# Tuning a nanobody against a thiamine-binding protein domain

The target is a thiamine-binding protein domain-containing protein, possibly just one domain of it: MTNERKEDGDKGRSGSHEYINTVAAVAIAPSGAGEELSKYVAQAVGVIRDSGLKNETNAMFTNIEGDLDDVLRVVRDAALRLASQGHRTGVSLKLDIRPGFRNQMERKPQLVDELLSGQAQSER

The starting binder is a 116-residue nanobody (VHH): QVQLQESGGGLVQPGGSLRLSCAASGDVSSIADLGWYRQSPGKQRELVATIGSEGVTWHVYSVKGRFTISRENAKNAWYLQMNSLKPEDTGVYYCHAIFDDAGTSWGQGTQVTVSS

Folding the sequences together gives this model.
Amino acid sequence: MTNERKEDGDKGRSGSHEYINTVAAVAIAPSGAGEELSKYVAQAVGVIRDSGLKNETNAMFTNIEGDLDDVLRVVRDAALRLASQGHRTGVSLKLDIRPGFRNQMERKPQLVDELLSGQAQSER
Amino acid sequence: QVQLQESGGGLVQPGGSLRLSCAASGDVSSIADLGWYRQSPGKQRELVATIGSEGVTWHVYSVKGRFTISRENAKNAWYLQMNSLKPEDTGVYYCHAIFDDAGTSWGQGTQVTVSS
């Protein structure tokens, strides 16, 4: 597929560390919320949407892409906004960590489509 | 409708202290959680501390022991006491409320600058 490389000048991060591309699938919800479950899920998703990280919500999960530390921080923040209200908060999280990559939320399904159509092949 | 207004920012030397205030007008009883965020130039906005309606608090690790979130019910006000300030704490600080109906409100922000 495309030959994506790490960008020089990982601007916008404080501290000394290398950018580590990460895609997450996350679901955050309180235990025992009953009929109010949707409003607490919306609060948590809202925190993710306000984070500035690339994100997309589907029927099961919210996907996030960014630096590993930023992704984990945003998940923690969303969960804590519920926990600080006194809710026992559950988090389901899957991470796909690929240093040296970018734009994997788009490229992963594209590669699958290309392989199924026979279009992915050796470059010269 | 709840309006939030921050105050208390300014220029301070490393090691100094500031106290940020977030004053709320309107029906504050609907606030389920209030948080302080900060944003440095070129960086993403980050949650620094939060306090729920029952008084449970949390602080991000980088400020634990230095910053304290609190509220004063009589004044419908929330505070962020910031001690032992470092240049890394420089940024615009926003208060942010989450309401019982999942709505939100942001303050306009107050600048904190830590430099010698």

Residues are numbered sequentially along each chain, not by an antibody scheme. All structures and effects on binding here come from computation, not experiment.

The site lies mainly on two helical stretches of the target. One includes A42, Q43, V47 and D50, and the other R73, R76, D77, L80, R81, S84 and Q85. At the start, the binder's CDR3 loop meets the first stretch and reaches into the second, where CDR1, CDR2 and several framework residues also make contact. Each step mutates the best design so far, called the parent.

## 1. I98L

I98L is predicted to bind more strongly than the parent. Both side chains at this CDR3 position rest against target Q43 and R81. Nearby, binder D33 gains a backbone hydrogen bond to target R81, while binder T50 loses its hydrogen bond to that arginine. Leucine is the same size as isoleucine but branches farther from the backbone, so the gain may reflect shape. I98L is carried forward.

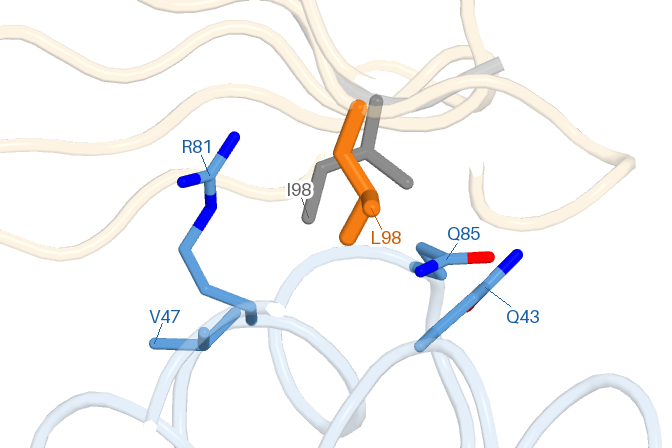
I98L beside target Q43, V47, R81 and Q85, with the old side chain gray, the new one orange and the target's residues blue. Each close-up shows one of several predicted models, with close polar atoms joined by dashes; the discussion ignores those that don't recur across predictions.

## 2. D33T+F99L+A102E

Binding-wise, the D33T+F99L+A102E variant is severely impaired in the prediction, with no reliable placement on the target. In the parent's CDR1, D33 forms a salt bridge with target R81 and a hydrogen bond with S84. In CDR3, F99 makes a backbone hydrogen bond to target Q43, and A102 sits against target A42 and Q43. Threonine removes the charge pairing and glutamate adds bulk and charge, but their effects cannot be separated.

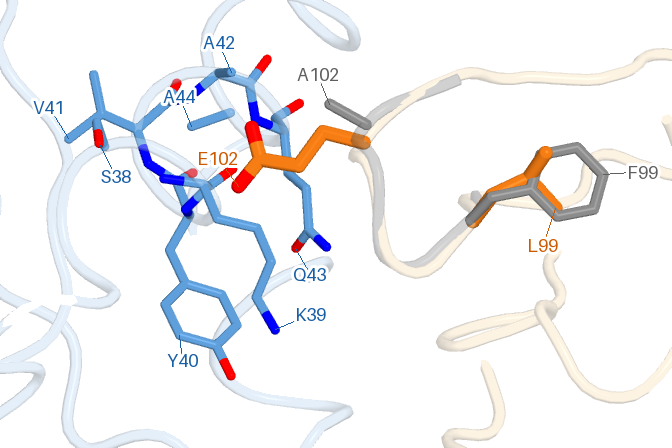
A102E and F99L laid onto the parent's pose, near target K39, A42 and Q43.

## 3. D33N+L98T+A102I

With D33N+L98T+A102I, the model expects much worse binding and finds no convincing pose. Asparagine keeps aspartate's shape without its charge, threonine offers target Q43 and R81 less nonpolar surface than leucine, and isoleucine may crowd target A42. Any of these could contribute.

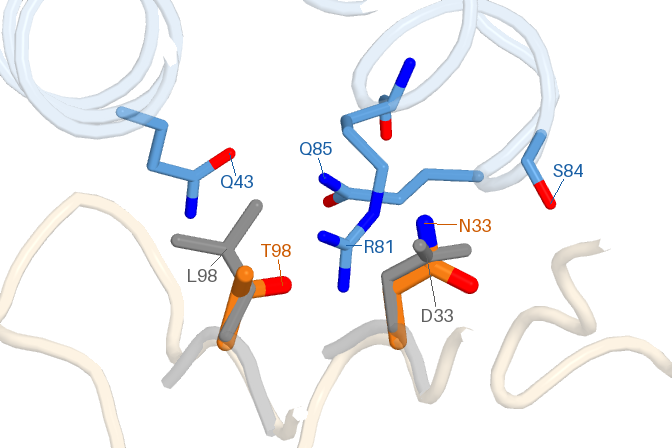
D33N and L98T laid onto the parent's pose, near target Q43, R81, S84 and Q85.

## 4. H96W

For H96W, predicted binding deteriorates sharply, and the binder has no dependable position. The parent's H96, in CDR3, hydrogen bonds to both target D50 and R81, linking the two stretches. Histidine's compact ring can donate and accept hydrogen bonds. Tryptophan's larger ring is only a donor, and probably cannot make the same link.

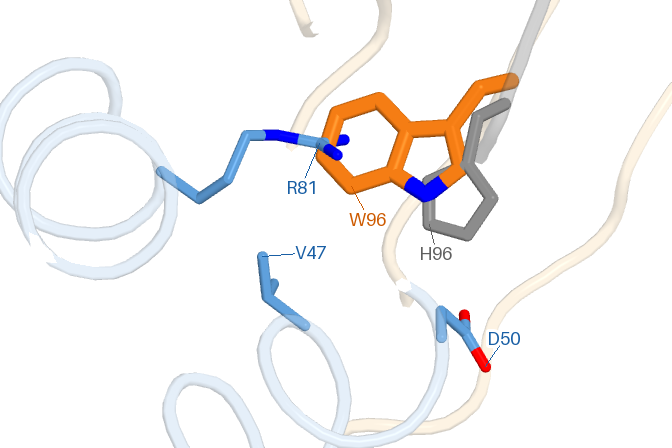
H96W laid onto the parent's pose, near target V47, D50 and R81.

## 5. D33Y+T50W+L98I

D33Y+T50W+L98I appears to impair modelled binding greatly, leaving no credible complex. Returning position 98 to isoleucine only restores a residue that docked at the start. The aromatic rings are likelier suspects, since they replace small polar side chains that hydrogen bond to target S84.

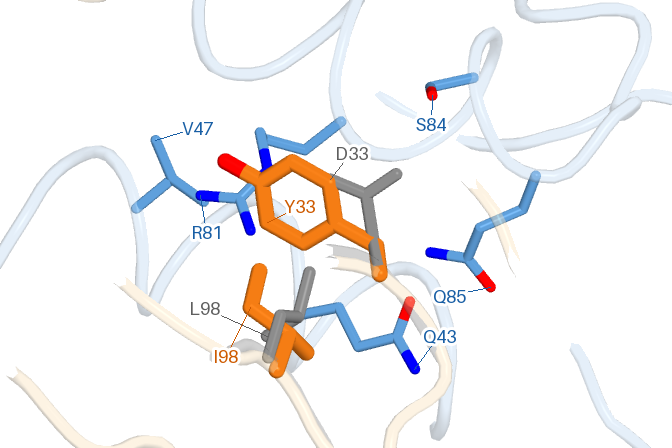
D33Y and L98I laid onto the parent's pose, near target Q43, V47, R81, S84 and Q85.

## 6. I51N+E54Y+W58Y

Under the three CDR2 mutations I51N+E54Y+W58Y, predicted binding holds about level. Binder position 51 loses a faint contact with target S84, and position 54 only grazes target Q85 either way. W58 lies against target R76 and L80, whereas Y58 lies against L80, A83 and S84. This patch seems to accept either aromatic ring. The parent stays.

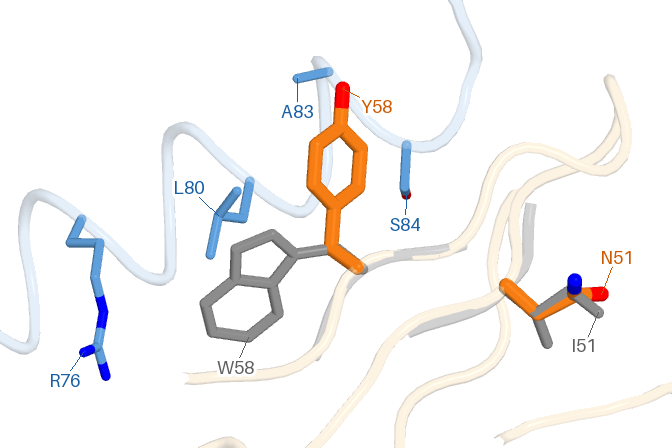
W58Y and I51N, with target R76, L80, A83 and S84.

## 7. A102Q

A102Q is predicted to bind far more weakly than the parent, and no trustworthy pose emerges. Alanine's methyl group nestles against target A42 and Q43, where a longer side chain may not fit. That reading also agrees with the glutamate and isoleucine variants in steps 2 and 3, though only this step isolates the position.

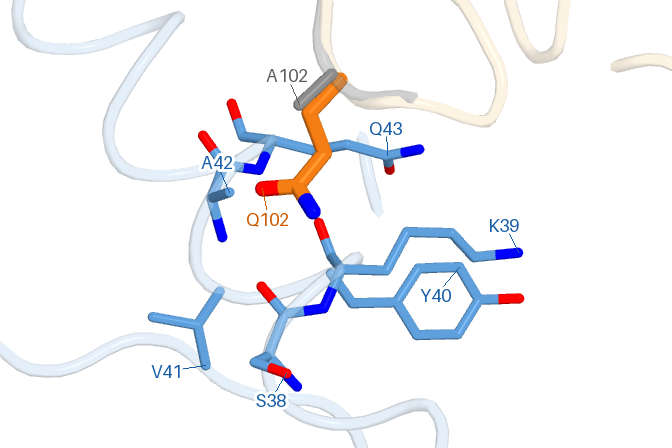
A102Q laid onto the parent's pose, near target K39, A42 and Q43.

## 8. V56I

In the V56I variant, computed binding is improved. This CDR2 residue leans on target S84 before and after, and valine's backbone hydrogen bond to that serine disappears. The contacts therefore do not explain the gain, although isoleucine's extra carbon might cover the surface better. V56I joins I98L in the parent.

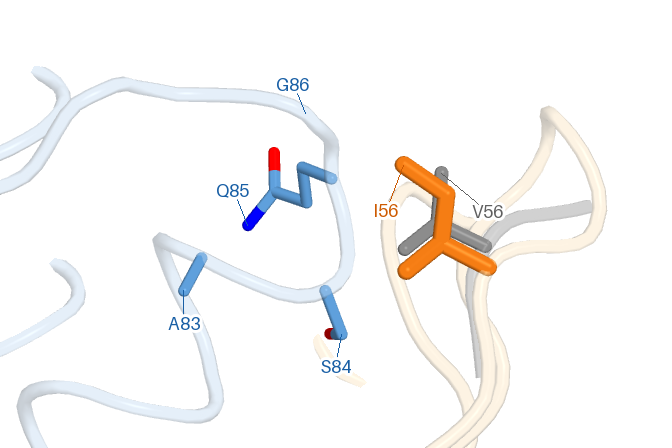
V56I beside target A83, S84, Q85 and G86.

## 9. D33S+L98S+F99L

D33S+L98S+F99L is expected to bind the target much worse, with no well-supported pose. Serine at 33 cannot form a salt bridge with target R81, and serine at 98 removes most of the side chain lying against target Q43 and R81. Leucine at 99 could in principle keep the backbone bond to Q43. Lost packing is a plausible cause, but it is not tested alone.

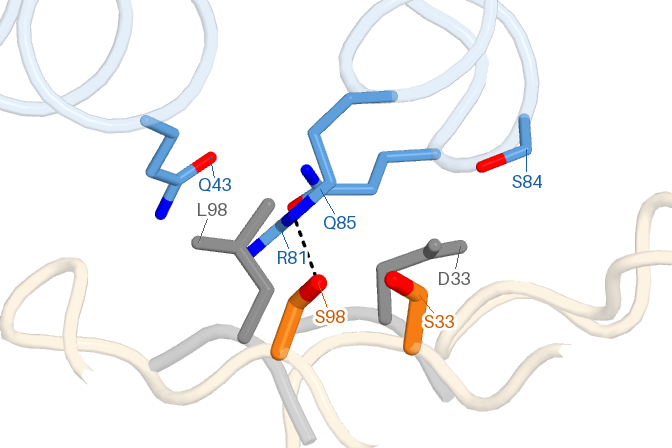
D33S and L98S, with target Q43, R81, S84 and Q85.

## 10. D33S+T50G+G52L

For D33S+T50G+G52L, modelled binding falls steeply and the docking becomes uncertain. In this parent, binder T50 brushes target R81 and S84, and binder G52 brushes S84. Light contact need not mean spare room: leucine may not fit where glycine sits, and glycine at 50 may loosen the strand. The change at 33 further clouds the cause.

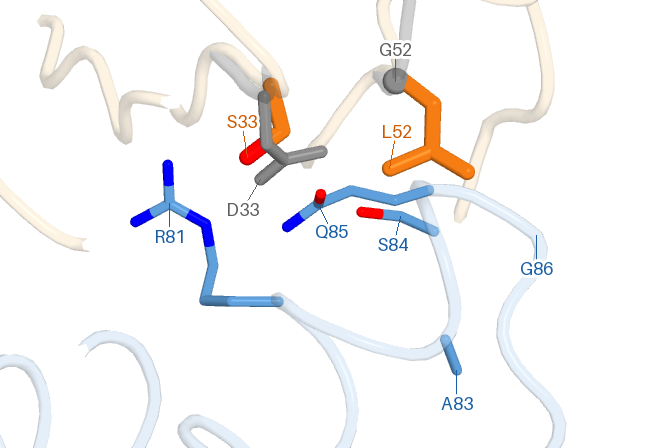
D33S and G52L laid onto the parent's pose, near target R81, S84 and Q85.

## 11. T50G+I56V+D100L

T50G+I56V+D100L looks strongly detrimental to predicted binding, and no firm pose remains. Valine at 56 docked in earlier designs, so it is unlikely to explain this alone. Binder D100 makes a backbone hydrogen bond to target Q43, which leucine might disturb by reshaping CDR3. T50G also recurs from step 10, but neither change is isolated.

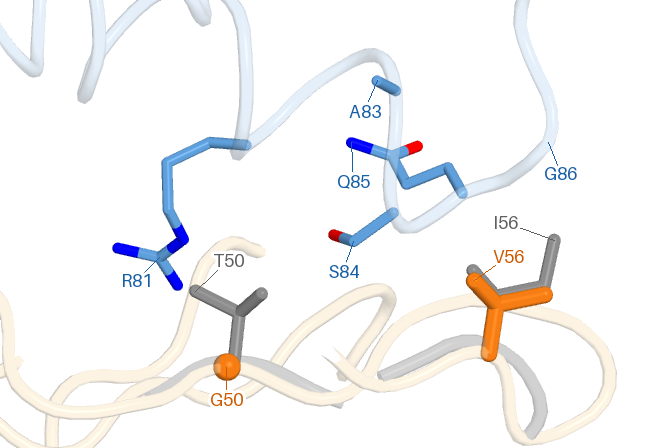
I56V and T50G laid onto the parent's pose, near target R81, S84 and Q85.

## 12. L98F

With L98F, predicted binding worsens greatly, and the model cannot place the binder reliably. Phenylalanine keeps the hydrophobic character, so its broad, rigid ring is the likely difficulty against target Q43 and R81. Together with the isoleucine, threonine and serine variants, this suggests a space suited to a medium aliphatic side chain.

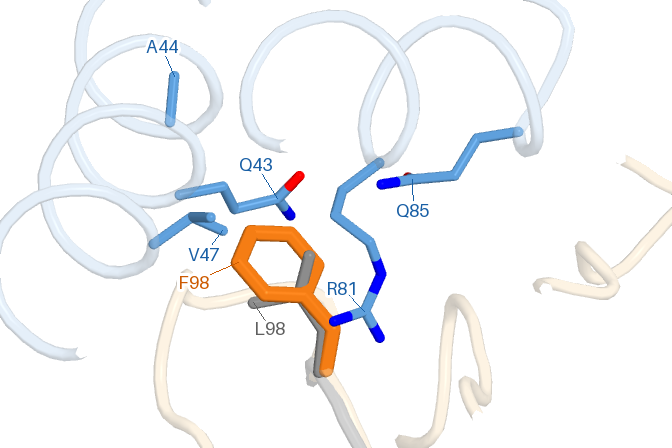
L98F laid onto the parent's pose, near target Q43, V47, R81 and Q85.

## 13. G35Q+I56R+F99Y

G35Q+I56R+F99Y is modelled as a far weaker binder, without a convincing pose. Binder G35 lies just within reach of target R81, where glutamine could cause crowding. Arginine replaces a nonpolar contact on target S84 with a long, charged chain, and tyrosine adds a hydroxyl at 99. The blame cannot be apportioned.

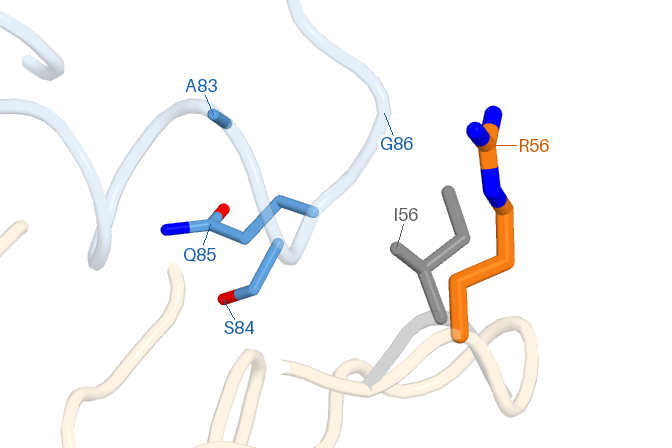
I56R laid onto the parent's pose, near target A83, S84, Q85 and G86.

## 14. D33Y

On its own, the D33Y variant is badly impaired in the prediction and has no dependable pose. Aspartate engages target R81, S84 and Q85 with a short side chain. Tyrosine changes both charge and size, and either could matter. This mutation may have been enough to account for step 5.

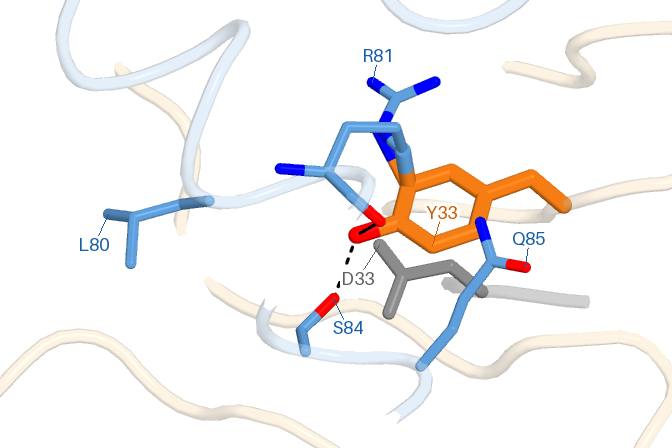
D33Y, with target L80, R81, S84 and Q85.

## 15. D33S+E54N+F99M

D33S+E54N+F99M is predicted to bind the target better. Binder S33 gives up the salt bridge and the bond to target S84, but hydrogen bonds to R81 and stays against Q85. Binder N54 touches target Q85 and hydrogen bonds to its backbone, where glutamate had no steady contact. M99 keeps the backbone bond to target Q43. Elsewhere, binder T50 regains its hydrogen bond to target R81, and binder L98 now reaches target V47.

No single mutation can take the credit, and all three are carried forward. The salt bridge is dispensable in this setting, which suggests that tyrosine's problem at 33 was bulk and that the companions of D33S mattered in steps 9 and 10.

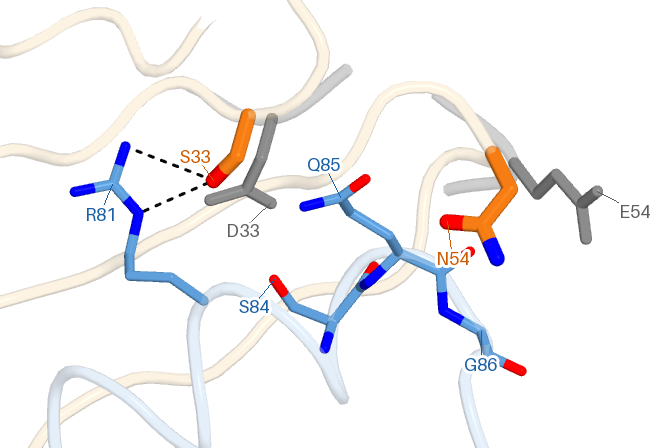
D33S and E54N, with target R81, S84, Q85 and G86.

## 16. H96R

For H96R, computed binding drops sharply, and no credible complex forms. Arginine might pair with target D50, but it would also bring a long, positive side chain close to target R81. As with tryptophan, the likely loss is histidine's compact link between those residues.

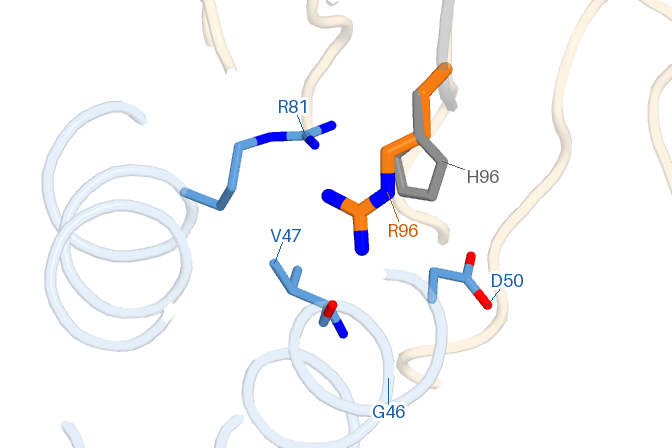
H96R laid onto the parent's pose, near target G46, V47, D50 and R81.

## 17. A32G

A32G appears to weaken modelled binding considerably, although a pose survives. In CDR1, alanine only skims target Q43 and Q85, and glycine keeps just the Q85 contact. Farther away, binder D100 loses its backbone bond to target Q43, and binder T104 no longer rests on target D50. Glycine's flexibility may unsettle the neighbouring CDR3, so even a lightly contacting residue can matter.

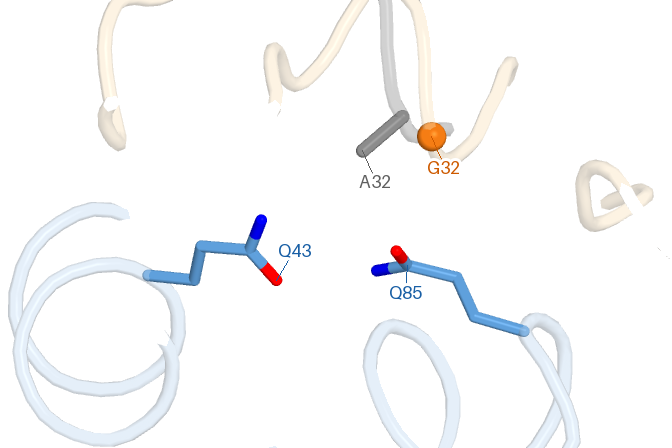
A32G beside target Q43 and Q85.

## What the predictions favor

The best design comes from step 15 and carries D33S+E54N+V56I+I98L+F99M: QVQLQESGGGLVQPGGSLRLSCAASGDVSSIASLGWYRQSPGKQRELVATIGSNGITWHVYSVKGRFTISRENAKNAWYLQMNSLKPEDTGVYYCHALMDDAGTSWGQGTQVTVSS

It is predicted to bind far better than the starting nanobody, though its modelled interface is only moderately confident.

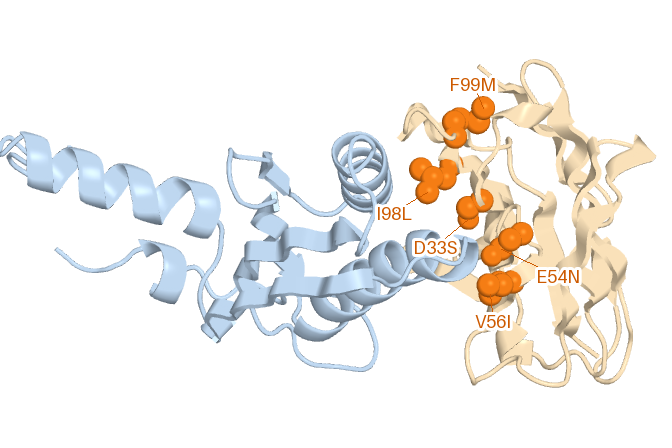
The final complex, with the target pale blue, the binder pale orange and side chains that differ from the start as orange spheres.

Target R81 is the centre of the interface. The predictions favor surrounding it with hydrogen-bonding partners, namely binder S33, Y37, T50 and H96, and with leucines at binder 47 and 98 for packing. Position 33 seems to need a small polar residue, not necessarily an acid. Histidine at 96 also reaches target D50, and leucine at 98 covers target Q43 and V47.

Around that centre, the models favor alanine at binder 32 and 102, backbone bonds from 99 and 100 to target Q43, isoleucine at 56 against target S84, and an aromatic ring at 58 on target L80. Asparagine at 54 and methionine at 99 are supported only in combination with S33. Binder framework residues 44 to 47 extend the contact along target D70, R73 and D77, but were never varied.

The predictions argue against aromatic bulk at binder 33, 96 and 98, arginine at 96, a longer side chain at 102, and glycine at 32. This target appears to reward closely fitting side chains and well-placed hydrogen bonds more than added size.